The target is the phenylpyruvate tautomerase PptA from Spirochaetales, a member of the 4-oxalocrotonate tautomerase family.

Target sequence: MPLVKISVRDSWTSERIKELNKVVHEGLVSALKIEDRDFFHRVYKFSKEDFVFPDFKSENFMIIELHLFPGRTDEQKEAVYREICQNVGKLGVAPADIFIQIIEQPDINWGIGGKARK

Starting antibody Fv, with heavy (HC) and light (LC) chains each numbered sequentially: VH: EVQLVQSGAEVKKPGSSVKVSCKASGYTFTSYFINWVRQAPGQGLEWMGEIYPRIGRTFYAQKFQGRVTITADKSTSTAYMELSSLRSEDTAVYYCARLMSYGDIYLYFDYWGQGTTVTVSS VL: DIQMTQSPSSLSASVGDRVTITCRISENIDKNLAWYQQKPGKAPKLLIYAADILEDGVPSRFSGSGSGTDFTLTISSLQPEDFATYYCQHHYFPKATFGQGTKLEIK

Folding the sequences together gives this model.
């Protein structure tokens, strides 16, 4: 069950954000074969002053943080990067503007319904 | 009740193509990958590829890349596998199977179609 | 590429015997391994997933164990209906791999 955090500029509209969440999720399902209903996203919109990145990035620059269960292979993680970039690219976002970070946590660190995972 | 029902047996000539169907029922078709696995007479199981029906995203075994096309029709909850440039070695039983996950990590095939026999002969 | 090797390739046993089938994988796959039973002319049937979890409706004489690279399917007391071919399987992106199978025959 991935937890997804997406950081974008505040120029993104609500409609564009809906599509962004959809295509990022479809990339995760394609790469990791997670359940389609495991769709847990938060989008953070930043003013220009609060989102600093190099001048070779555009106003479409985004950071995607993926909190995952442990146990994925290097090939699966590479597929996550590729599938998300392909899908987000359909929104006119260049690969150079897509920065993805995977954060893995041990099973005990996931609390759901008052219980640890497994 | 989850079911995967496949099309009937086919006899084909070398060089032709075959298209096998797999109709799903009893679950949300778009939410699960459908996989294709074949078995030549007296031999083991061989994975061919898979499809995510919601968006049509496919992955193929390298051996079949360029000859296999897997598609899905969401309106009929049906997946298809087409194998082109058939040869005698493609004589096999072809299965569809639903991919399931446990804990989002552990992957397995929980339901299988009944199989479709494809015979390639002159 | 991941290679999966089952041992033995075939085996003869009697009703009531304890049978052990092994699957060795070329890479550490944690517990991401499933076992299937296949009878002649029929589709494979899921027995075990996540190395050691029994699928609903599968008799308790079947058990799975292992983690990493070495996995075992055990049938504690063979029944007449257990004579079949058994496959281990691992699904790893972007592909899946099956062991070559173990044929279990009546002695």
């Amino acid at each position: 069950m991935p937890l997804v955090k997406i950081s974008v500029r505040d120029s993104w509209t609500s409609e564009r954000i809906k599509e962004l969440n959809k295509v990022v999720h479809e990339g995760l399902v394609s790469a990791l074969k997670i359940e389609d209903r495991d769709f847990f996203h938060r989008v953070y919109k930043f003013s220009k002053e609060d989102f600093v990145f190099p001048d070779f990035k555009s106003e479409n620059f985004m950071i995607i943080e993926l909190h995952l269960f442990p146990g994925r292979t290097d090939e699966q993680k590479e597929a996550v990067y590729r599938e998300i970039c392909q899908n987000v690219g359909k929104l006119g976002v260049a690969p150079a503007d897509i920065f993805i970070q995977i954060i893995e946590q041990p099973d005990i660190n996931w609390g759901i319904g008052g219980k640890a995972r497994k | 009740e989850v079911q995967l029902v496949q099309s009937g047996a086919e006899v084909k000539k070398p060089g032709s193509s075959v298209k096998v169907s797999c109709k799903a029922s009893g679950y949300t078709f778009t939410s699960y990958f459908i996989n294709w696995v074949r078995q030549a007479p007296g031999q083991g199981l061989e994975w061919m590829g898979e499809i995510y029906p919601r968006i049509g995203r496919t992955f193929y075994a390298q051996k079949f890349q360029g000859r296999v096309t897997i598609t899905a029709d969401k309106s009929t909850s049906t997946a298809y596998m087409e194998l082109s440039s058939l040869r005698s070695e493609d004589t096999a039983v072809y299965y569809c199977a639903r991919l399931m996950s446990y804990g989002d990590i552990y992957l397995y095939f929980d339901y299988w179609g009944q199989g479709t026999t494809v015979t390639v002969s002159s | 590429d991941i290679q999966m090797t089952q041992s033995p390739s075939s085996l003869s046993a009697s009703v009531g015997d304890r049978v052990t089938i092994t699957c060795r994988i070329s890479e550490n796959i944690d517990k991401n391994l499933a076992w299937y039973q296949q009878k002649p002319g029929k589709a494979p049937k899921l027995l075990i997933y996540a190395a050691d979890i029994l699928e609903d409706g599968v008799p308790s004489r079947f058990s799975g164990s292992g983690s990493g690279t070495d996995f075992t399917l055990t049938i504690s007391s063979l029944q007449p209906e257990d004579f079949a071919t058994y496959y281990c399987q691992h699904h790893y992106f972007p592909k899946a791999t099956f062991g070559q199978g173990t044929k279990l025959e009546i002695k």

All structures and binding outcomes described here were computed rather than measured.

The first design made the edit HC R54D in CDR-H2, where the arginine formed a salt bridge with target D36. As a result, predicted affinity fell sharply. The complex could not be modelled reliably, but the reversal probably set an acid against an already acidic patch.

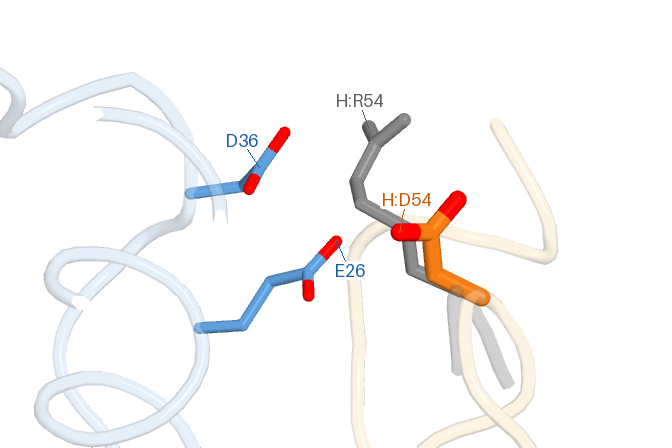
HC R54D near target E26 and D36, with the old side chain gray, the new one orange and target residues blue. These views use one predicted model apiece and draw its polar contacts as dashes; the description keeps to bonds found in a majority of the models.

Still from the starting sequence, the next design paired HC R57N with LC H91Y. HC R57 made a salt bridge with target E83, close to the like-charged R82, and LC H91 lay against target K33. Given these edits, predicted binding dropped. The tyrosine kept that contact, while the asparagine hydrogen-bonded to target S30 and E83, perhaps a poor exchange for an ion pair.

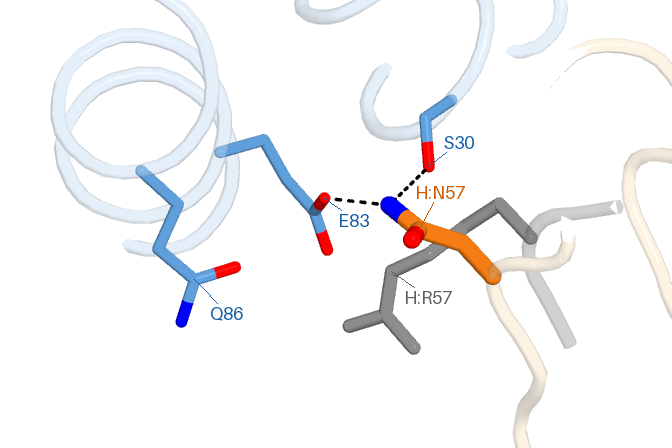
HC R57N with target S30, E83 and Q86.

HC R57N was then combined with HC Y52F and Y102S. HC Y52 touched target E26 and V29 and hydrogen-bonded to D36; HC Y102 had no stable contact. The model indicated severely impaired binding. The phenylalanine met target V29 and S30, and HC R54 gained a salt bridge to target E26. The lost bonds to target D36 and E83 may have mattered, though the edits could not be separated.

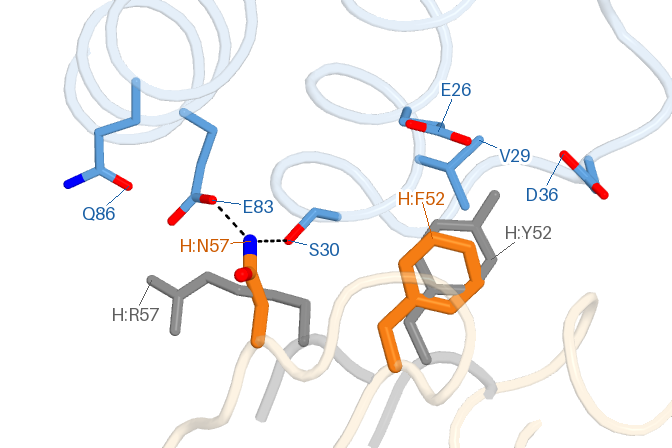
HC Y52F and R57N with target E26, V29, S30, D36 and E83.

In CDR-H3 came HC D104I and L107V. The aspartate touched target I34 and F69 and made hydrogen bonds involving backbone with M1 and R72, while the leucine rested on target K33. The predicted hold became much looser, with no dependable placement. Isoleucine cannot make side-chain hydrogen bonds, and valine may have been too short.

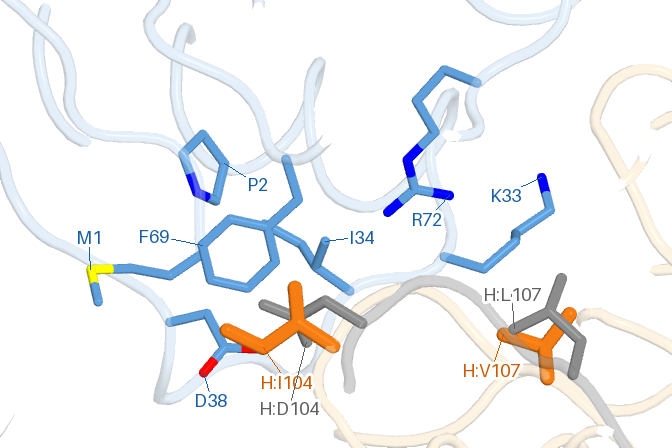
HC D104I and L107V with target M1, K33, I34, F69 and R72.

HC S101Q lengthened a CDR-H3 serine that only grazed target K33 and E35. This variant was predicted to perform worse than the best design so far. The glutamine merely brushed the same loop, and the contacts did not explain the decline.

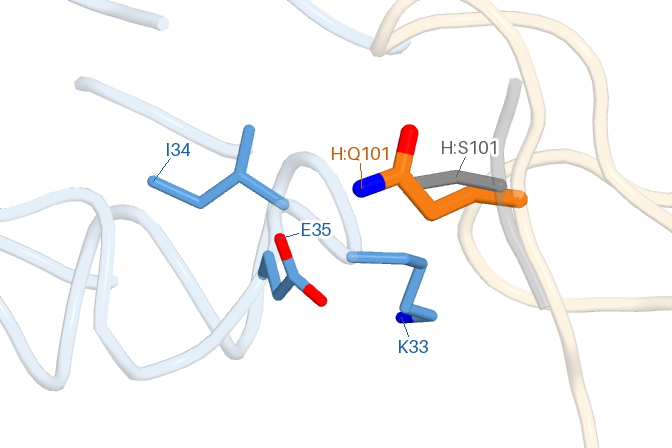
HC S101Q beside target K33, I34 and E35.

Another design took HC R57N and S101Q and added HC I105D, replacing a CDR-H3 isoleucine that leaned on target F69 and R72. Predicted affinity decreased steeply, and no trustworthy complex emerged. A charge beside the aromatic ring may have been costly, but both other edits had already appeared in weaker designs.

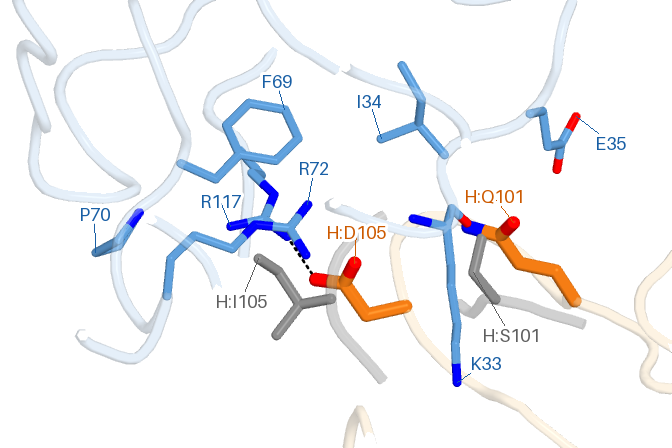
HC I105D and S101Q with target K33, E35, F69 and R72.

HC S31K, I55T and Y102S were tried together. HC S31 in CDR-H1 touched target D36, HC I55 in CDR-H2 touched target E26, and HC Y102 had no steady partner. Modelled binding went down. Both contacts survived, but the lysine formed no salt bridge, and the smaller threonine may have covered the target helix less well.

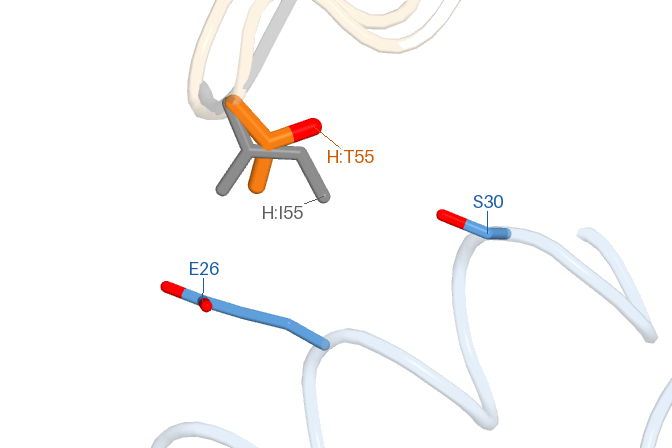
HC I55T with target E26 and S30.

The following design carried HC F33I, HC S101T and LC F93P. HC F33 spanned target V29, S30 and K33, HC S101 skimmed target K33 and E35, and LC F93 in CDR-L3 sat on target A31 and A79. The calculation gave impaired binding. The isoleucine reached only target K33, the threonine met I34 and E35, and the proline shifted to K33 and Q76. Uncovering the two helical alanines was one plausible cost.

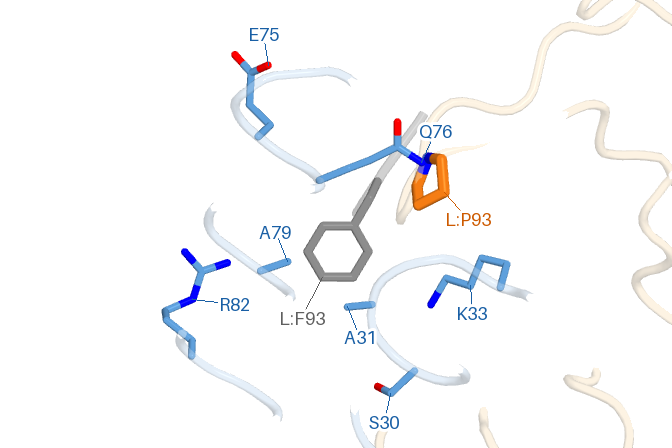
LC F93P with target A31, K33, Q76 and A79.

HC I55F alone put a ring in place of the isoleucine against target E26. The expected effect was a looser hold. The ring also reached target V29, but HC F33 lost its contact there, suggesting that the extra bulk displaced a neighbor.

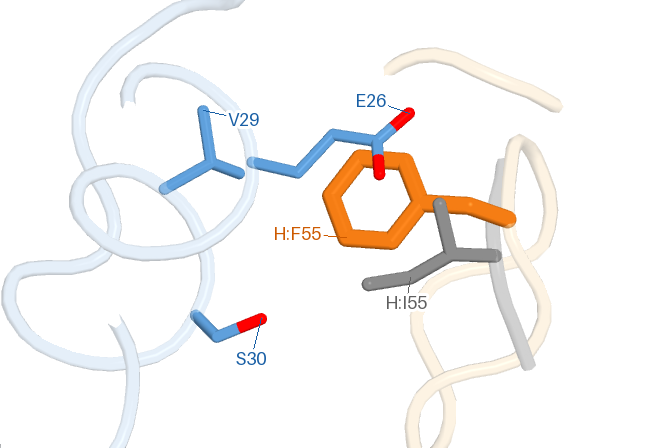
HC I55F with target E26, V29 and S30.

HC Y52V, I55S and R57N shortened three CDR-H2 residues that between them engaged target E26, V29, D36 and E83. The variant fared far worse in the prediction than the best design so far. Its position was uncertain; probably too little remained to grip the helices.

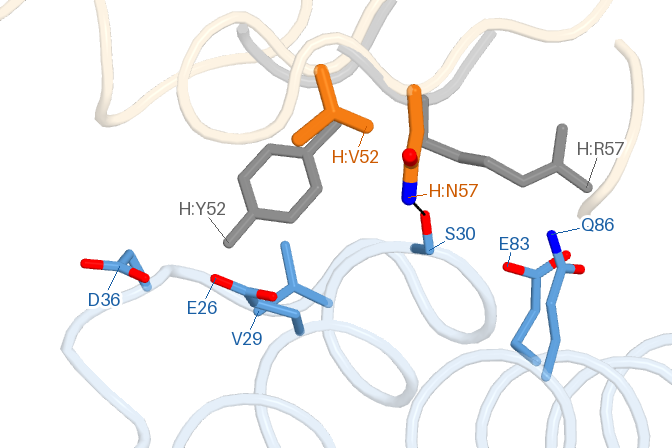
HC Y52V and R57N with target E26, V29, D36 and E83.

HC D104N neutralized the aspartate that bonded to target M1 and R72 near the acidic E35 and D38. Predicted affinity held about level, and the starting design was retained. The asparagine lost target M1 and F69, kept I34 and R72, and hydrogen-bonded to D38 and the E35 backbone. Polarity seemed to matter more than charge here.

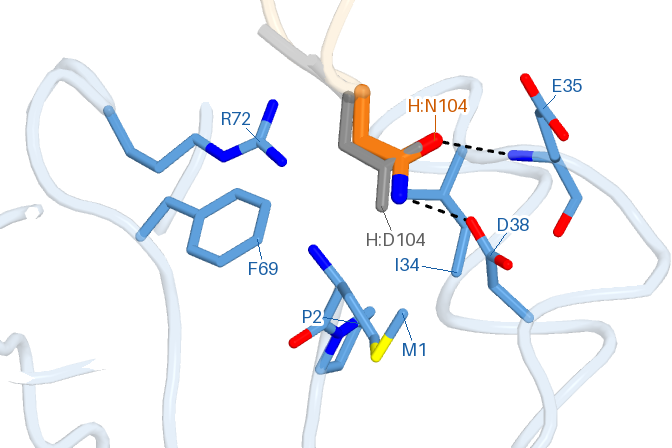
HC D104N with target M1, I34, E35, D38 and R72.

HC Y52F, removing the hydroxyl bonded to target D36, was next paired with HC M100K, at a CDR-H3 methionine without a lasting contact. Predicted binding rose, and both edits were carried forward. The lysine formed a salt bridge with target E35, the phenylalanine stayed on V29, and HC R54 again picked up target E26. Better pairing with the target's acids was a likely reason, though neither edit was tested alone.

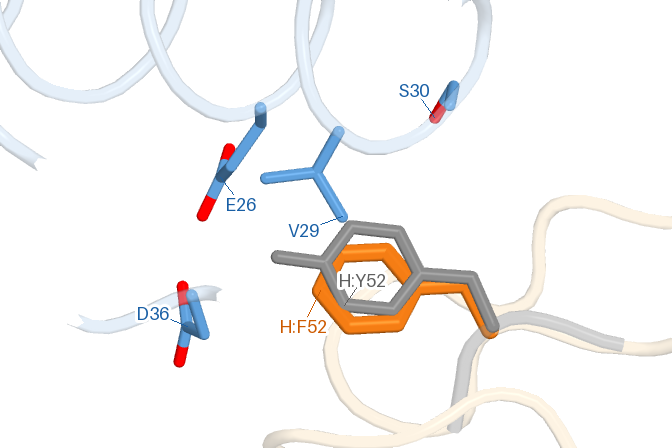
HC Y52F with target E26, V29, S30 and D36.

Onto that design went HC F33L, HC I105Q and LC K95S. HC F33 had covered target V29, S30 and K33, HC I105 lay on target F69 and R72, and LC K95 had no consistent contact. The model showed improved binding, so all three were kept. The leucine touched only target K33, while the glutamine retained F69 and hydrogen-bonded to R117 and the P70 backbone. HC S101 also gained a backbone hydrogen bond with target E35. These polar contacts may have outweighed the lost ring, but the credit could not be divided.

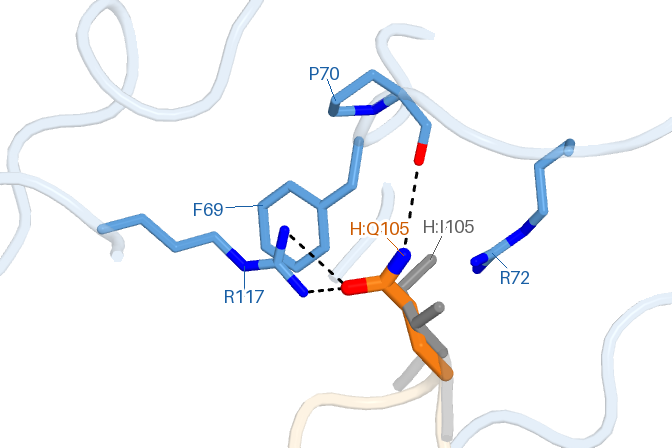
HC I105Q with target F69, P70, R72 and R117.

HC F52S and R54Q replaced the ring now on target E26 and V29 and the arginine bridging E26 and D36. The computed hold was far looser. No reliable arrangement was found, presumably because nonpolar cover and charge pairing were removed together.

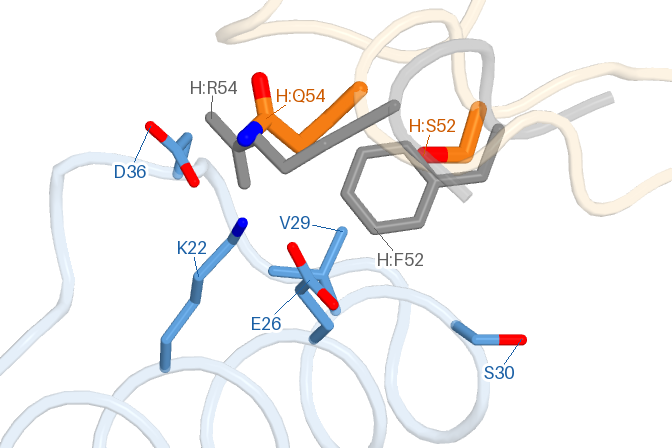
HC R54Q and F52S with target E26, V29 and D36.

HC L33I, R54H and Q105Y altered, respectively, the contact with target K33, the salt bridges to E26 and D36, and the bonds to P70 and R117. This variant was predicted to do far worse than the best design so far, and could not be placed with confidence. As with the other replacements of HC R54, losing its positive charge was a suspect.

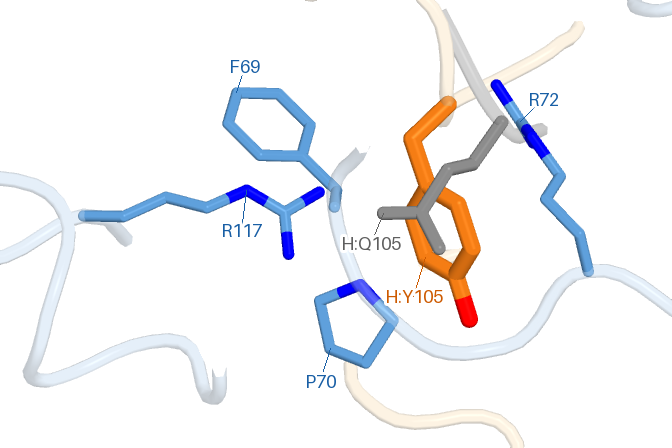
HC Q105Y with target F69, P70, R72 and R117.

LC Y92R exchanged a CDR-L3 tyrosine that scarcely reached target E75. As a result, predicted affinity increased, and the edit was kept. The arginine lay along target T73 and Q76, and LC F93 and P94 both gained contact with target E75. No salt bridge appeared, so the benefit probably came from a closer fit of the loop.

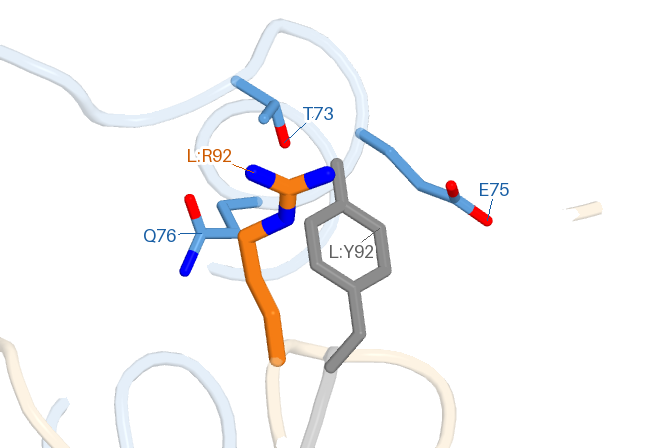
LC Y92R with target T73, E75 and Q76.

That design was the best overall, carrying HC F33L, Y52F, M100K and I105Q with LC Y92R and K95S. It had a confidently modelled interface and was predicted to bind far better than the start.

Final sequence: VH: EVQLVQSGAEVKKPGSSVKVSCKASGYTFTSYLINWVRQAPGQGLEWMGEIFPRIGRTFYAQKFQGRVTITADKSTSTAYMELSSLRSEDTAVYYCARLKSYGDQYLYFDYWGQGTTVTVSS VL: DIQMTQSPSSLSASVGDRVTITCRISENIDKNLAWYQQKPGKAPKLLIYAADILEDGVPSRFSGSGSGTDFTLTISSLQPEDFATYYCQHHRFPSATFGQGTKLEIK

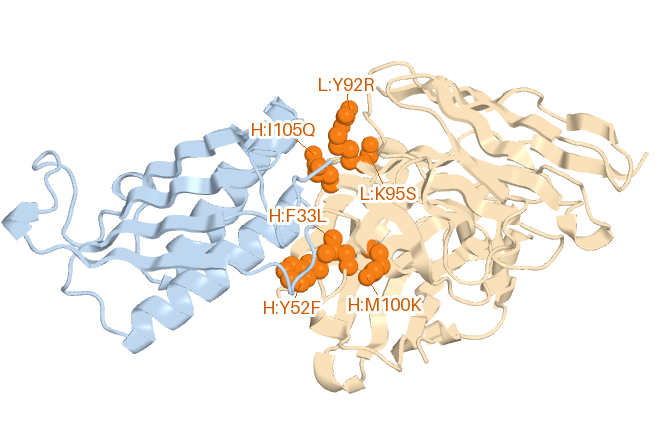
The final complex, with the target pale blue, the binder pale orange and side chains that differ from the start as orange spheres.

For this target, the predictions favored positive side chains facing its acids: HC R54 for E26 and D36, HC K100 for E35, and HC R57 for E83. Target K33 was held by a salt bridge from HC E50 and surrounded by HC L33, L99 and L107 and LC H91. The target's helical faces suited an aromatic ring at HC 52, isoleucine at HC 55, and phenylalanines at HC 59 and LC 93, with LC R92 extending the contact to target T73 and Q76. CDR-H3 did best with hydrogen-bonding side chains, aspartate or asparagine at HC 104 and glutamine at HC 105.

The predictions disfavored an acid at HC 54, a ring at HC 55 and glutamine at HC 101. On the weaker evidence of combined edits, they also argued against giving up HC R57, shrinking HC 52 or making HC 104 nonpolar.